# A nanobody against a Suppressor of fused-like domain

The surface covered by this nanobody combined a lysine-rich helix, the loop that followed it, and neighboring strands, so that charged, polar and hydrophobic groups lay close together. It belonged to a Suppressor of fused-like domain-containing protein from Eubacteriales. All structures and effects on binding described here came from computation, and none from experiment.

Target sequence: MQQKKYIFQILHKEIKLAPKVLAFADDTNENSIDIYIGEDRPDIGLNTYSTIGLSKFPVDLVCSDGREIRVEYIGMCNSDFSEFPNIVASCAFNIIKDNYICKPGMVAIDAIADYCDELEMKHIYYTIPIFWEKLQGIEYENIIINWLYMVPISDKELEYIEEFGDEKFEELLEEKNVDVFDIYRKSII

Starting nanobody sequence: EVQLVESGGGLVQAGGSLRLSCAASGSISDIIVMGWYRQAPGKQRVVVASILDDGSAFYSNSVKGRFTISRDNAKNTVYLQMNSLKPEDTAVYYCWLYAEDGNQYWGQGTQVTVSS

Here is the predicted structure of the unmutated complex.
């Protein structure tokens, strides 16, 4: 089974309806990435977005048994924020073109700001996708595939992560019951 | 040059049944998923049902229990059995597929009209 087909089947079984699929090309048209869009999933007004096939590209990580670790991206965002699939694709091209080493705790600086500079949310923070437990530890041939959840964060939240670490930041998000799906949210710092 | 051809639409009374079919022809890479969408007058196109090549089928809440999607992988054909039809099922029904090469294909649509 081809890797793109395998990834799509896993996503589709979690989202459970026919998606909208968009293809994004880089500036040179040399590379492309498909984005799975679950419109109004999990709820009306909230879309789910995922890469399909980002895991074809290495992130130079291995697990303790020597198997290569690869990633796919997943995020949720307000349906009326039309730029989010562009943000997902742009972040994916960091891996495809720029050999970005992406793992939980990393941040894509200005990933949101490059598309909309009027929001407090400027960057994408990568973490474990707790809402989709089946999107972790996926075995495909001799690699392990993990989805990374894309959390919008502000400049001040980025500074907090740099000062106190990602574990403390995630504790703060939980303590304050932050709606991480709302890209229009205010900074909690 | 891939073509999707829908058939089986028409006029039917409420409570009736129709069976839609959609055959994909041409040089197609492996088909990942096939599905049916519909568009009522003045509304956005919305998903009705989808089916993976392993037979796993998924339905919108509005049709669950009344419609059944199936596929014949050897013929690259998808079917929609529509039972217990209601006037709100009136729409143009579109066939769709997504293939391993990243290409997506849409049919031209077939009209289903359910009279009360």
């Amino acid at each position: 089974m081809q890797q793109k087909k395998y990834i799509f089947q896993i996503l589709h079984k979690e989202i459970k309806l026919a998606p909208k699929v968009l293809a994004f090309a880089d500036d040179t048209n040399e590379n492309s990435i498909d984005i799975y869009i679950g419109e109004d999933r999990p709820d009306i007004g909230l879309n789910t977005y995922s890469t399909i096939g980002l895991s074809k590209f290495p992130v130079d990580l291995v697990c303790s048994d020597g198997r290569e670790i690869r990633v796919e991206y997943i995020g949720m965002c307000n349906s009326d924020f039309s730029e989010f699939p562009n943000i997902v694709a742009s972040c994916a091209f960091n891996i495809i073109k720029d050999n970005y080493i992406c793992k939980p705790g990393m941040v894509a600086i200005d990933a949101i700001a490059d598309y909309c500079d009027e929001l407090e949310m400027k960057h994408i923070y990568y973490t474990i996708p707790i809402f989709w437990e089946k999107l972790q530890g996926i075995e495909y041939e001799n690699i392990i595939i993990n989805w990374l959840y894309m959390v919008p964060i502000s400049d001040k939240e980025l500074e907090y992560i740099e000062e106190f670490g990602d574990e403390k930041f995630e504790e703060l998000l939980e303590e304050k019951n932050v709606d991480v799906f709302d890209i229009y949210r205010k900074s909690i710092i | 040059e891939v073509q999707l051809v829908e058939s089986g639409g028409g006029l039917v009374q409420a409570g009736g049944s129709l069976r839609l079919s959609c055959a994909a022809s041409g040089s197609i890479s492996d088909i990942i998923v096939m599905g049916w969408y519909r568009q009522a007058p003045g509304k956005q196109r919305v998903v009705v049902a989808s089916i993976l090549d392993d037979g796993s089928a998924f339905y919108s809440n509005s049709v669950k229990g009344r419609f059944t999607i199936s596929r014949d992988n050897a013929k690259n054909t998808v079917y929609l059995q529509m039972n217990s039809l209601k006037p709100e099922d009136t729409a143009v029904y579109y066939c769709w597929l997504y293939a391993e090469d990243g290409n997506q294909y849409w049919g031209q649509g077939t009209q289903v009209t359910v009279s009360s």

Residues are numbered sequentially along each chain, without an antibody numbering scheme. In the starting model, the binder's CDR1 and CDR2 loops lay against the target helix bearing K5, F8, Q9, H12 and K13. Framework residues met the target loop around A18 and P19, while CDR3 reached the strand residues V21 and D34. Each round altered the best design so far, initially this starting nanobody.

## Round 1: F58D

The binder's F58, in CDR2, rested against target H12, K13 and K16. Predicted affinity for the F58D variant went down, and the starting design was kept. No reliable binding arrangement emerged. Although aspartate might seem a natural partner for two lysines, losing the ring's nonpolar surface probably cost more than the charge could repay.

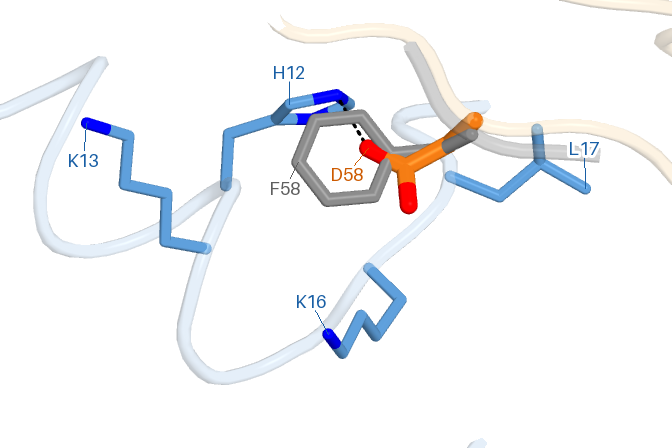
F58D near target H12, K13, K16 and L17, with the old side chain gray, the new one orange and target residues blue. Dashes in these pictures mark polar contacts in a single prediction; the text follows the consensus of the predictions, so the two can differ.

## Round 2: S50R

S50 of CDR2 hydrogen-bonded to target H12 and touched A18. Swapped into the best design so far, S50R was predicted to impair binding severely, and it was dropped. The variant could not be placed with confidence. Arginine was probably too long for a site suited to a small hydroxyl group, and it brought positive charge toward a lysine-rich surface.

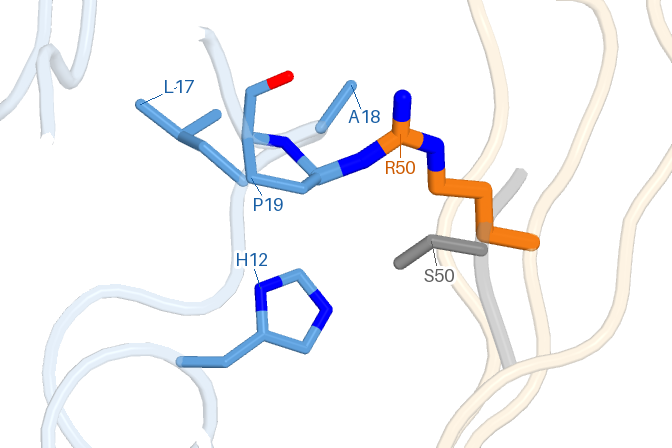
S50R with target H12, L17, A18 and P19.

## Round 3: W96R

W96, in CDR3, lay against target A18 and P19. The W96R variant was expected to be much less able to bind and was set aside. Its position on the target was uncertain, but alanine and proline offer no charged partner, so arginine was likely a poor substitute for the broad indole ring.

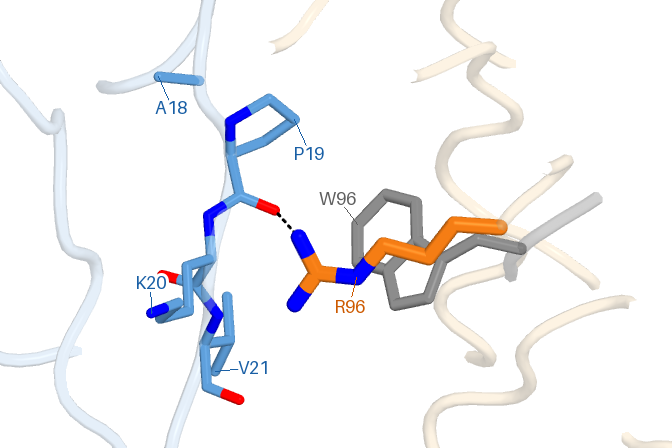
W96R with target A18, P19, K20 and V21.

## Round 4: D53W

D53 of CDR2 formed a salt bridge with target K5 and a hydrogen bond with Q9. Against the best design so far, D53W was predicted to make a poorer binder and was not kept. No dependable complex was found. Tryptophan lacks the carboxylate that served both interactions, which plausibly explained the loss.

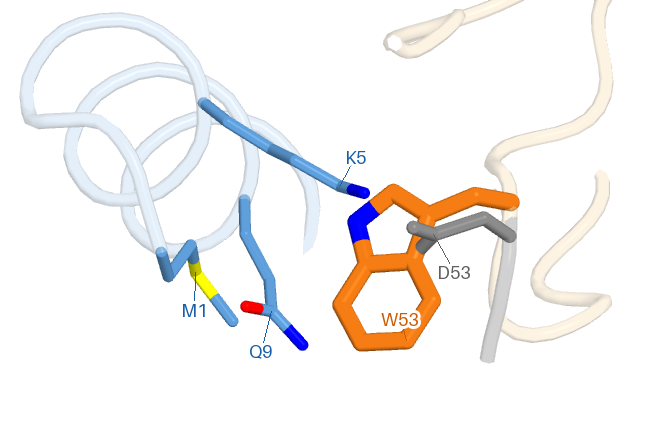
D53W with target M1, K5 and Q9.

## Round 5: E100D

E100, in CDR3, leaned against target Q2 and K5. The calculation flagged E100D for a loss of affinity, so glutamate stayed. The variant's contacts could not be established. Since the charge was preserved, the extra methylene of glutamate may have supplied needed reach or packing.

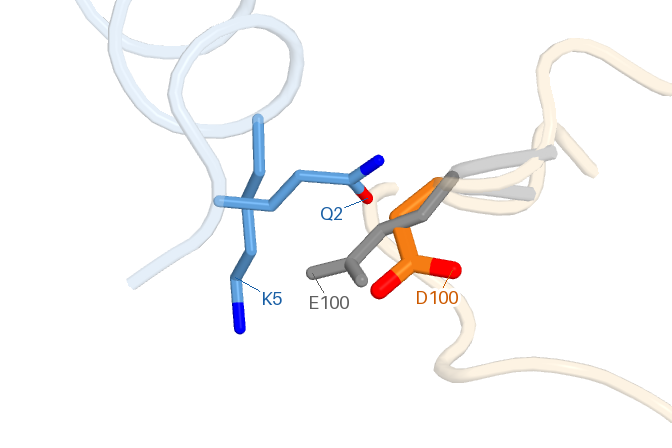
E100D with target Q2 and K5.

## Round 6: V33A, L52I and S56P

V33 of CDR1 touched target F8. In CDR2, L52 lay along target F8, Q9, H12 and K13, and S56 only grazed K13. Grafting V33A, L52I and S56P onto the best design so far improved its predicted grip, and all three were carried forward.

The binder's A33 still met F8, its I52 kept F8, Q9 and H12 but not K13, and P56 made no lasting contact. Elsewhere, binder V47, F58 and W96 gained contacts with target P19, A18 and V21, respectively, while Y37 and S50 lost A18 and V47 lost L17. The binder seemed to have settled slightly differently, though this round could not assign the gain to any one change.

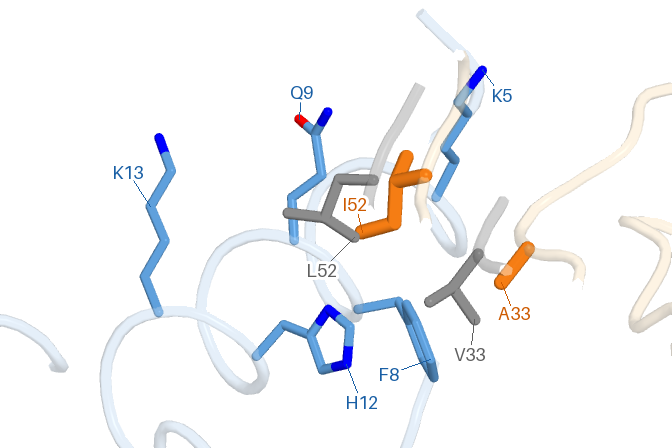
L52I and V33A with target K5, F8, Q9, H12 and K13.

## Round 7: A33V

The binder's A33 sat against target F8, and A33V returned it to the starting residue. Predicted affinity fell sharply, so alanine remained. No convincing complex was obtained. This isolated change showed a preference for alanine in the new background, perhaps because a lone methyl group let the F8 ring approach more closely than branched valine did.

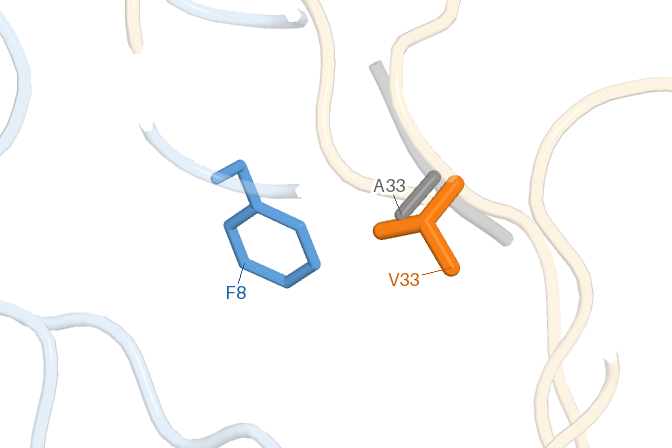
A33V with target F8.

## Round 8: G102L

G102, in CDR3, made only glancing contact with target K4 and D34. Introduced into the best design so far, G102L was predicted to weaken binding greatly and was discarded. The modelled placement was unreliable. Leucine may have crowded these charged residues, or the loop may have needed a backbone conformation accessible mainly to glycine.

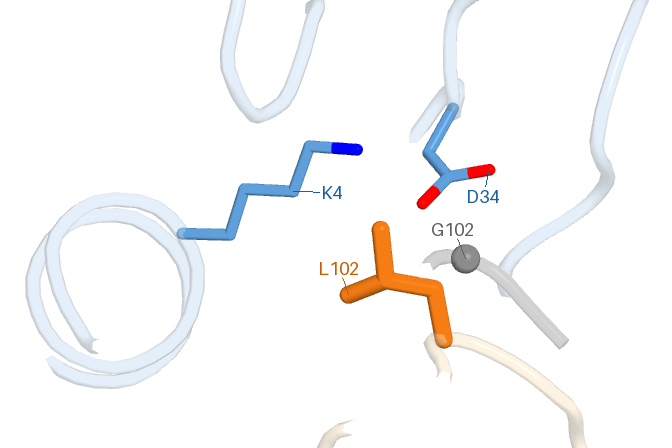
G102L with target K4 and D34.

## Round 9: F58L

The binder's F58 now touched target H12, K16, L17 and A18. The F58L variant was expected to be better able to bind, and it became the best design so far. Leucine touched the same four residues, so the contacts alone did not explain the gain. Taken with F58D, the result suggested a nonpolar site where a smaller, more adaptable side chain fitted better than a flat ring.

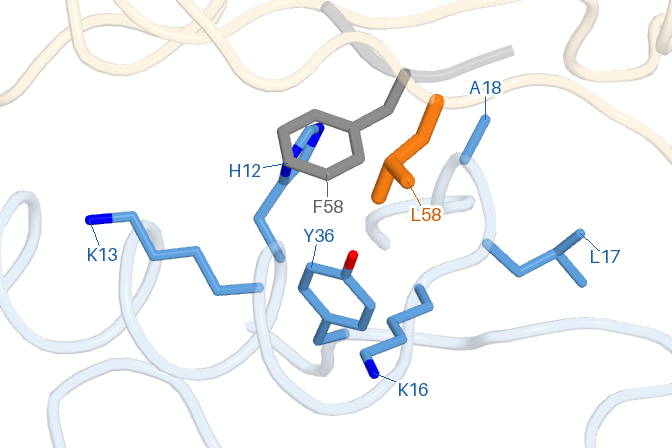
F58L with target H12, K13, K16, L17, A18 and Y36.

## Round 10: D30A, I52F and Y59W

The binder's I52 lay against target F8, Q9 and H12. D30 of CDR1 just brushed target Q2, as Y59 of CDR2 did L17 and A18. Relative to the best design so far, D30A, I52F and Y59W together were predicted to make a far poorer binder, and none was kept. No trustworthy arrangement resulted. Phenylalanine may have crowded the helix, but its effect could not be separated from the other two.

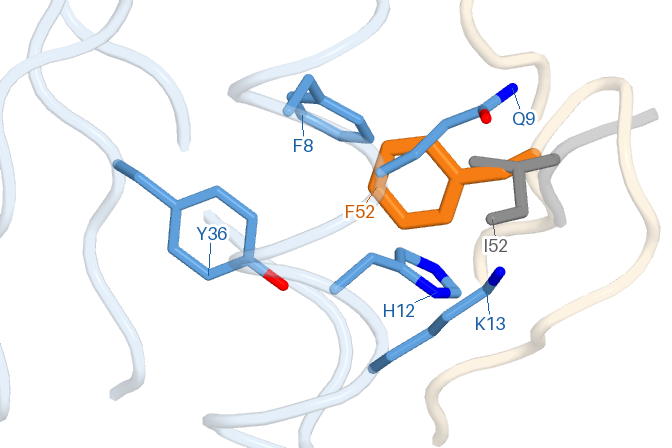
I52F, with the variant laid onto the earlier design's pose, beside target F8, Q9, H12, K13 and Y36.

## Round 11: D53W, L58Y and Y59L

In CDR2, D53 paired with target K5, L58 covered H12 and K16 through A18, and Y59 skimmed L17 and A18. The combination of D53W, L58Y and Y59L was flagged for a large loss of predicted affinity and rejected. Its binding mode remained unresolved. It repeated the unfavorable D53W and put a ring back at position 58, either of which could have contributed.

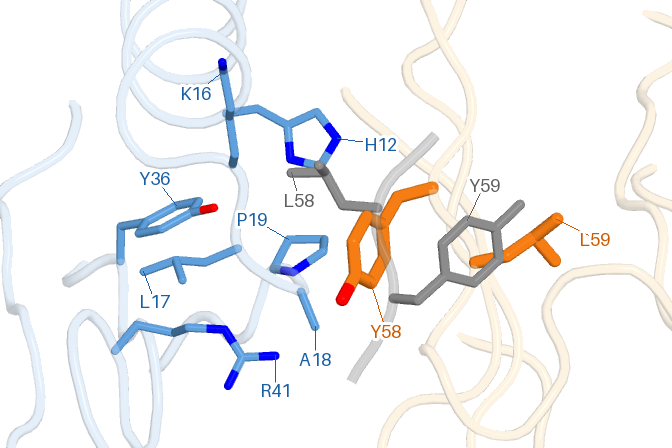
L58Y and Y59L with target H12, K16, L17, A18, P19, Y36 and R41.

## Round 12: I52F, D53S and Y98W

The binder's I52 and D53 faced the target helix, with D53 paired to K5. Y98 of CDR3 contacted target F8, V21, D34 and I52, and hydrogen-bonded to D34. Grafting on I52F, D53S and Y98W greatly loosened the predicted grip, and the set was dropped. The variant found no well-defined position. It removed a charge and a hydroxyl while enlarging two interface residues, leaving several possible causes.

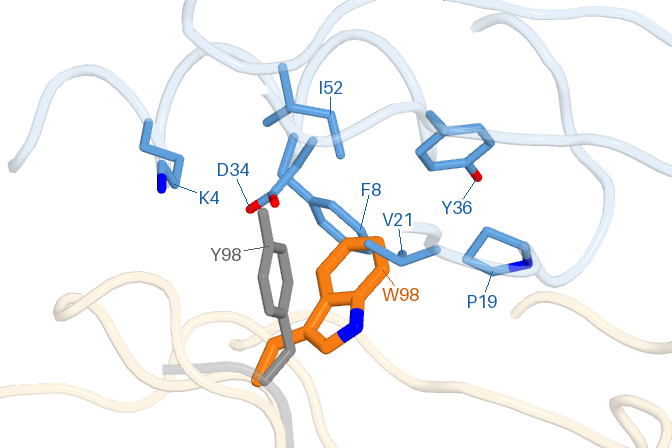
Y98W, with the variant laid onto the earlier design's pose, beside target K4, F8, P19, V21, D34, Y36 and I52.

## Round 13: I52F, D53S and Q104N

The same two CDR2 changes were combined with Q104N in CDR3, where glutamine touched target V21 and hydrogen-bonded to its backbone. Predicted affinity for this variant dropped steeply, and it was not retained. Again no secure complex emerged. The shared I52F and D53S pair came under suspicion, although the shorter asparagine might also have failed to reach V21.

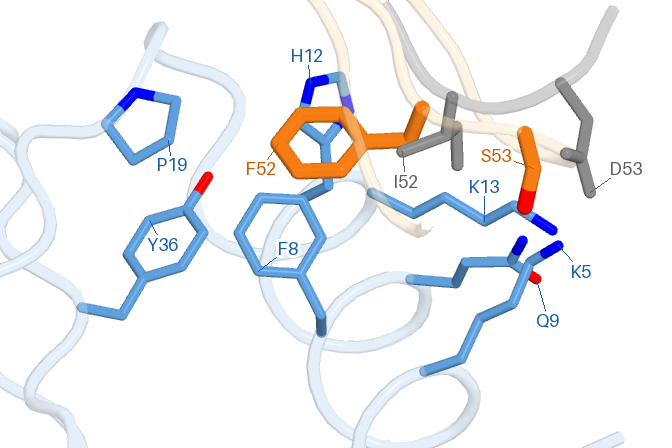
I52F and D53S, with the variant laid onto the earlier design's pose, beside target K5, F8, Q9, H12, K13, P19 and Y36.

## Round 14: G102L

The binder's G102, still at the fringe of target K4 and D34, was changed to leucine again, now with L58 present. In this background G102L was predicted to impair binding severely, and glycine stayed. The placement was once more uncertain. The repeat suggested a local constraint on space or loop shape, despite how little glycine touched.

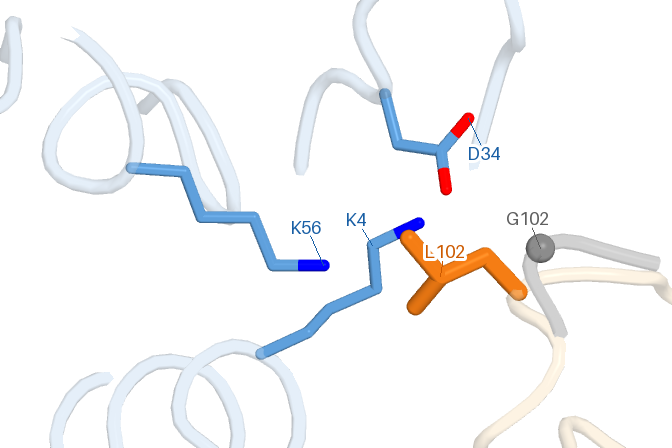
G102L, with the variant laid onto the earlier design's pose, beside target K4, D34 and K56.

## Round 15: A33V

The binder's A33, against target F8, was likewise retested alongside L58. The A33V variant was expected to be less able to bind, though by a smaller margin than in round 7, and alanine was kept. This time valine could be seen resting on F8. The contact survived, so the difference probably lay in how closely the surfaces fitted.

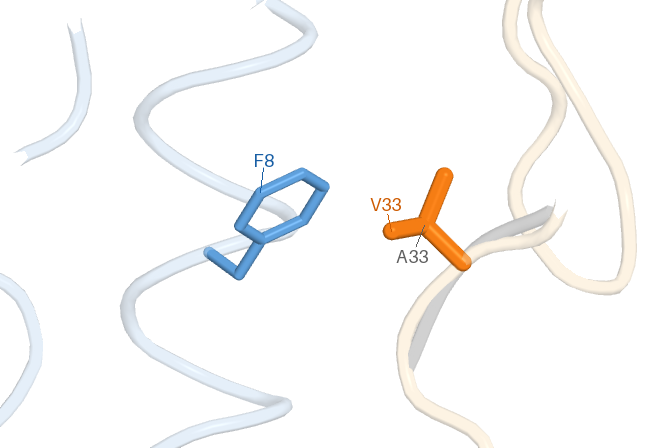
A33V with target F8.

## Round 16: Y98W

The binder's Y98, nestled among target F8, V21, D34 and I52, was now changed alone. Against the best design so far, Y98W was predicted to give a much poorer binder and was discarded. No credible complex was modelled. Tyrosine offered a ring to the hydrophobic residues and a hydroxyl to D34, a combination that bulkier tryptophan, with its differently placed donor, probably could not reproduce.

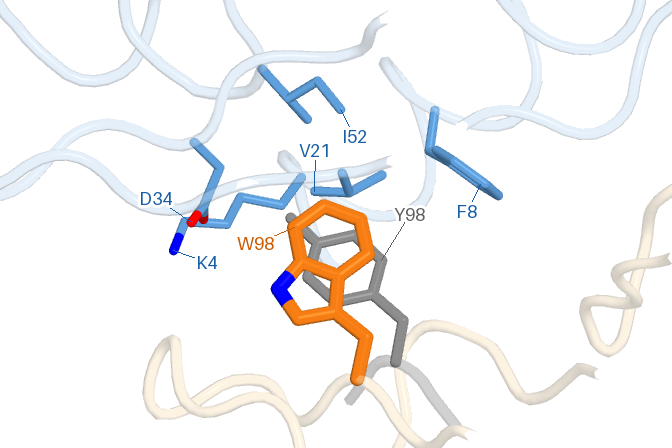
Y98W with target K4, F8, V21, D34 and I52.

## Round 17: P56S

P56 of CDR2 lightly brushed target H12, and P56S restored the starting serine. The calculation flagged a large gain in affinity, and this variant became the best design so far.

Serine itself only grazed H12 and K13. Elsewhere, however, binder D54 gained a salt bridge with target K13, S50 met P19, and E100 hydrogen-bonded to the backbone of K4. Proline restricts the backbone and lacks an amide hydrogen, so its removal may have let CDR2 settle better against the helix. The gain in round 6 had probably come despite S56P.

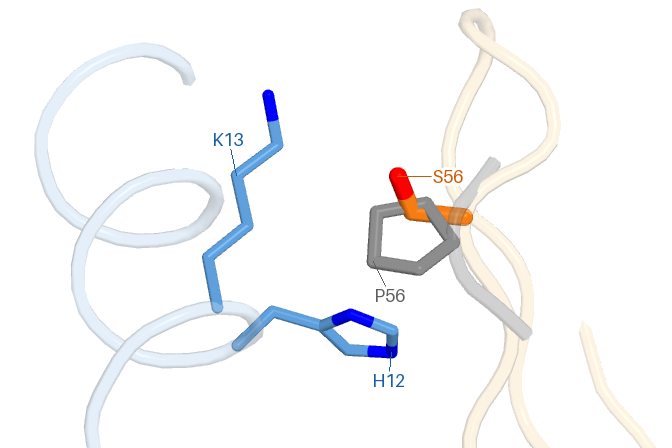
P56S with target H12 and K13.

## Round 18: D53F, D54W and L58R

In CDR2, D53 engaged target K5 and Q9, D54 paired with K13, and L58 covered H12, K16, L17 and A18. Grafting on D53F, D54W and L58R greatly loosened the predicted grip, and none was kept. The complex could not be modelled with confidence. Removing two salt bridges and adding a positive charge near K16 probably spoiled the electrostatic match, though the individual shares were unknown.

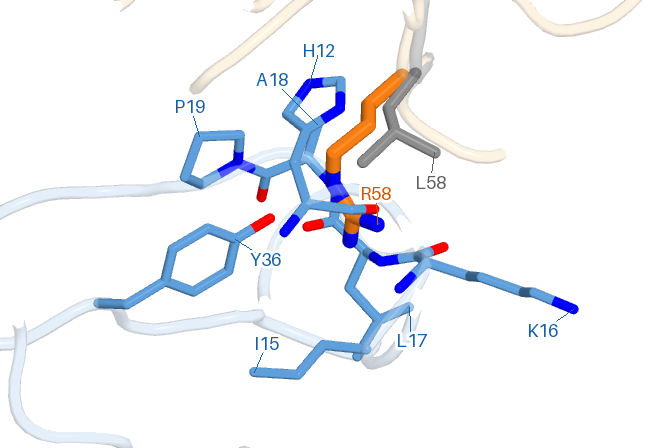
L58R, with the variant laid onto the earlier design's pose, beside target H12, I15, K16, L17, A18, P19 and Y36.

## The final design

The best design overall came from round 17 and differed from the start by V33A, L52I and F58L. It was predicted to bind far better than the starting nanobody, with a confidently modelled interface.

Final sequence: EVQLVESGGGLVQAGGSLRLSCAASGSISDIIAMGWYRQAPGKQRVVVASIIDDGSALYSNSVKGRFTISRDNAKNTVYLQMNSLKPEDTAVYYCWLYAEDGNQYWGQGTQVTVSS

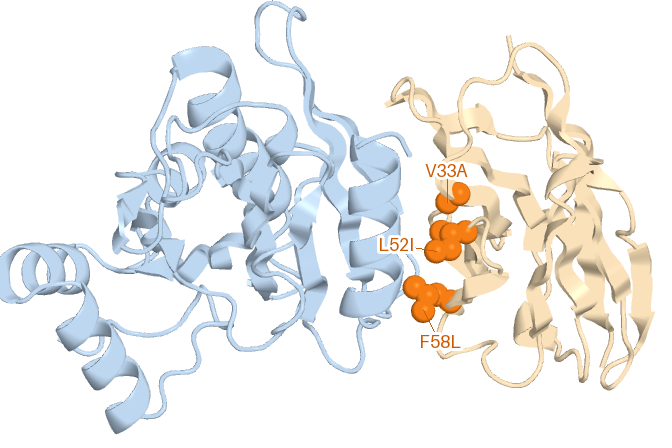
The final complex, with the target pale blue, the binder pale orange and side chains that differ from the start as orange spheres.

## What the target asked of a binder

Along the target helix, the predictions favored compact nonpolar side chains: alanine at binder position 33 against F8, and leucine at 58 between H12 and the following loop. Isoleucine at 52 covered F8, Q9 and H12, but its advantage over leucine was never isolated. Polar residues complemented this packing, with binder D53 and D54 pairing with target K5 and K13, and the small S50 hydrogen-bonding to H12.

In CDR3, the predictions favored tyrosine at 98, spanning target F8, V21 and I52 while hydrogen-bonding to D34. They also favored tryptophan at 96 against V21, and glutamate over aspartate at 100, beside the start of the helix. Binder Y37 and Q104 added hydrogen bonds to the target backbone at P19 and V21, though neither was tested alone.

The predictions argued against arginine at binder positions 50 and 96, aspartate at 58, and added bulk at 33, 53 or 98. Every variant with phenylalanine at 52 also fared badly, always in company with other changes. Even positions that scarcely met the target mattered: serine was favored over proline at 56 and glycine over leucine at 102, probably because they let the loops present their other residues well.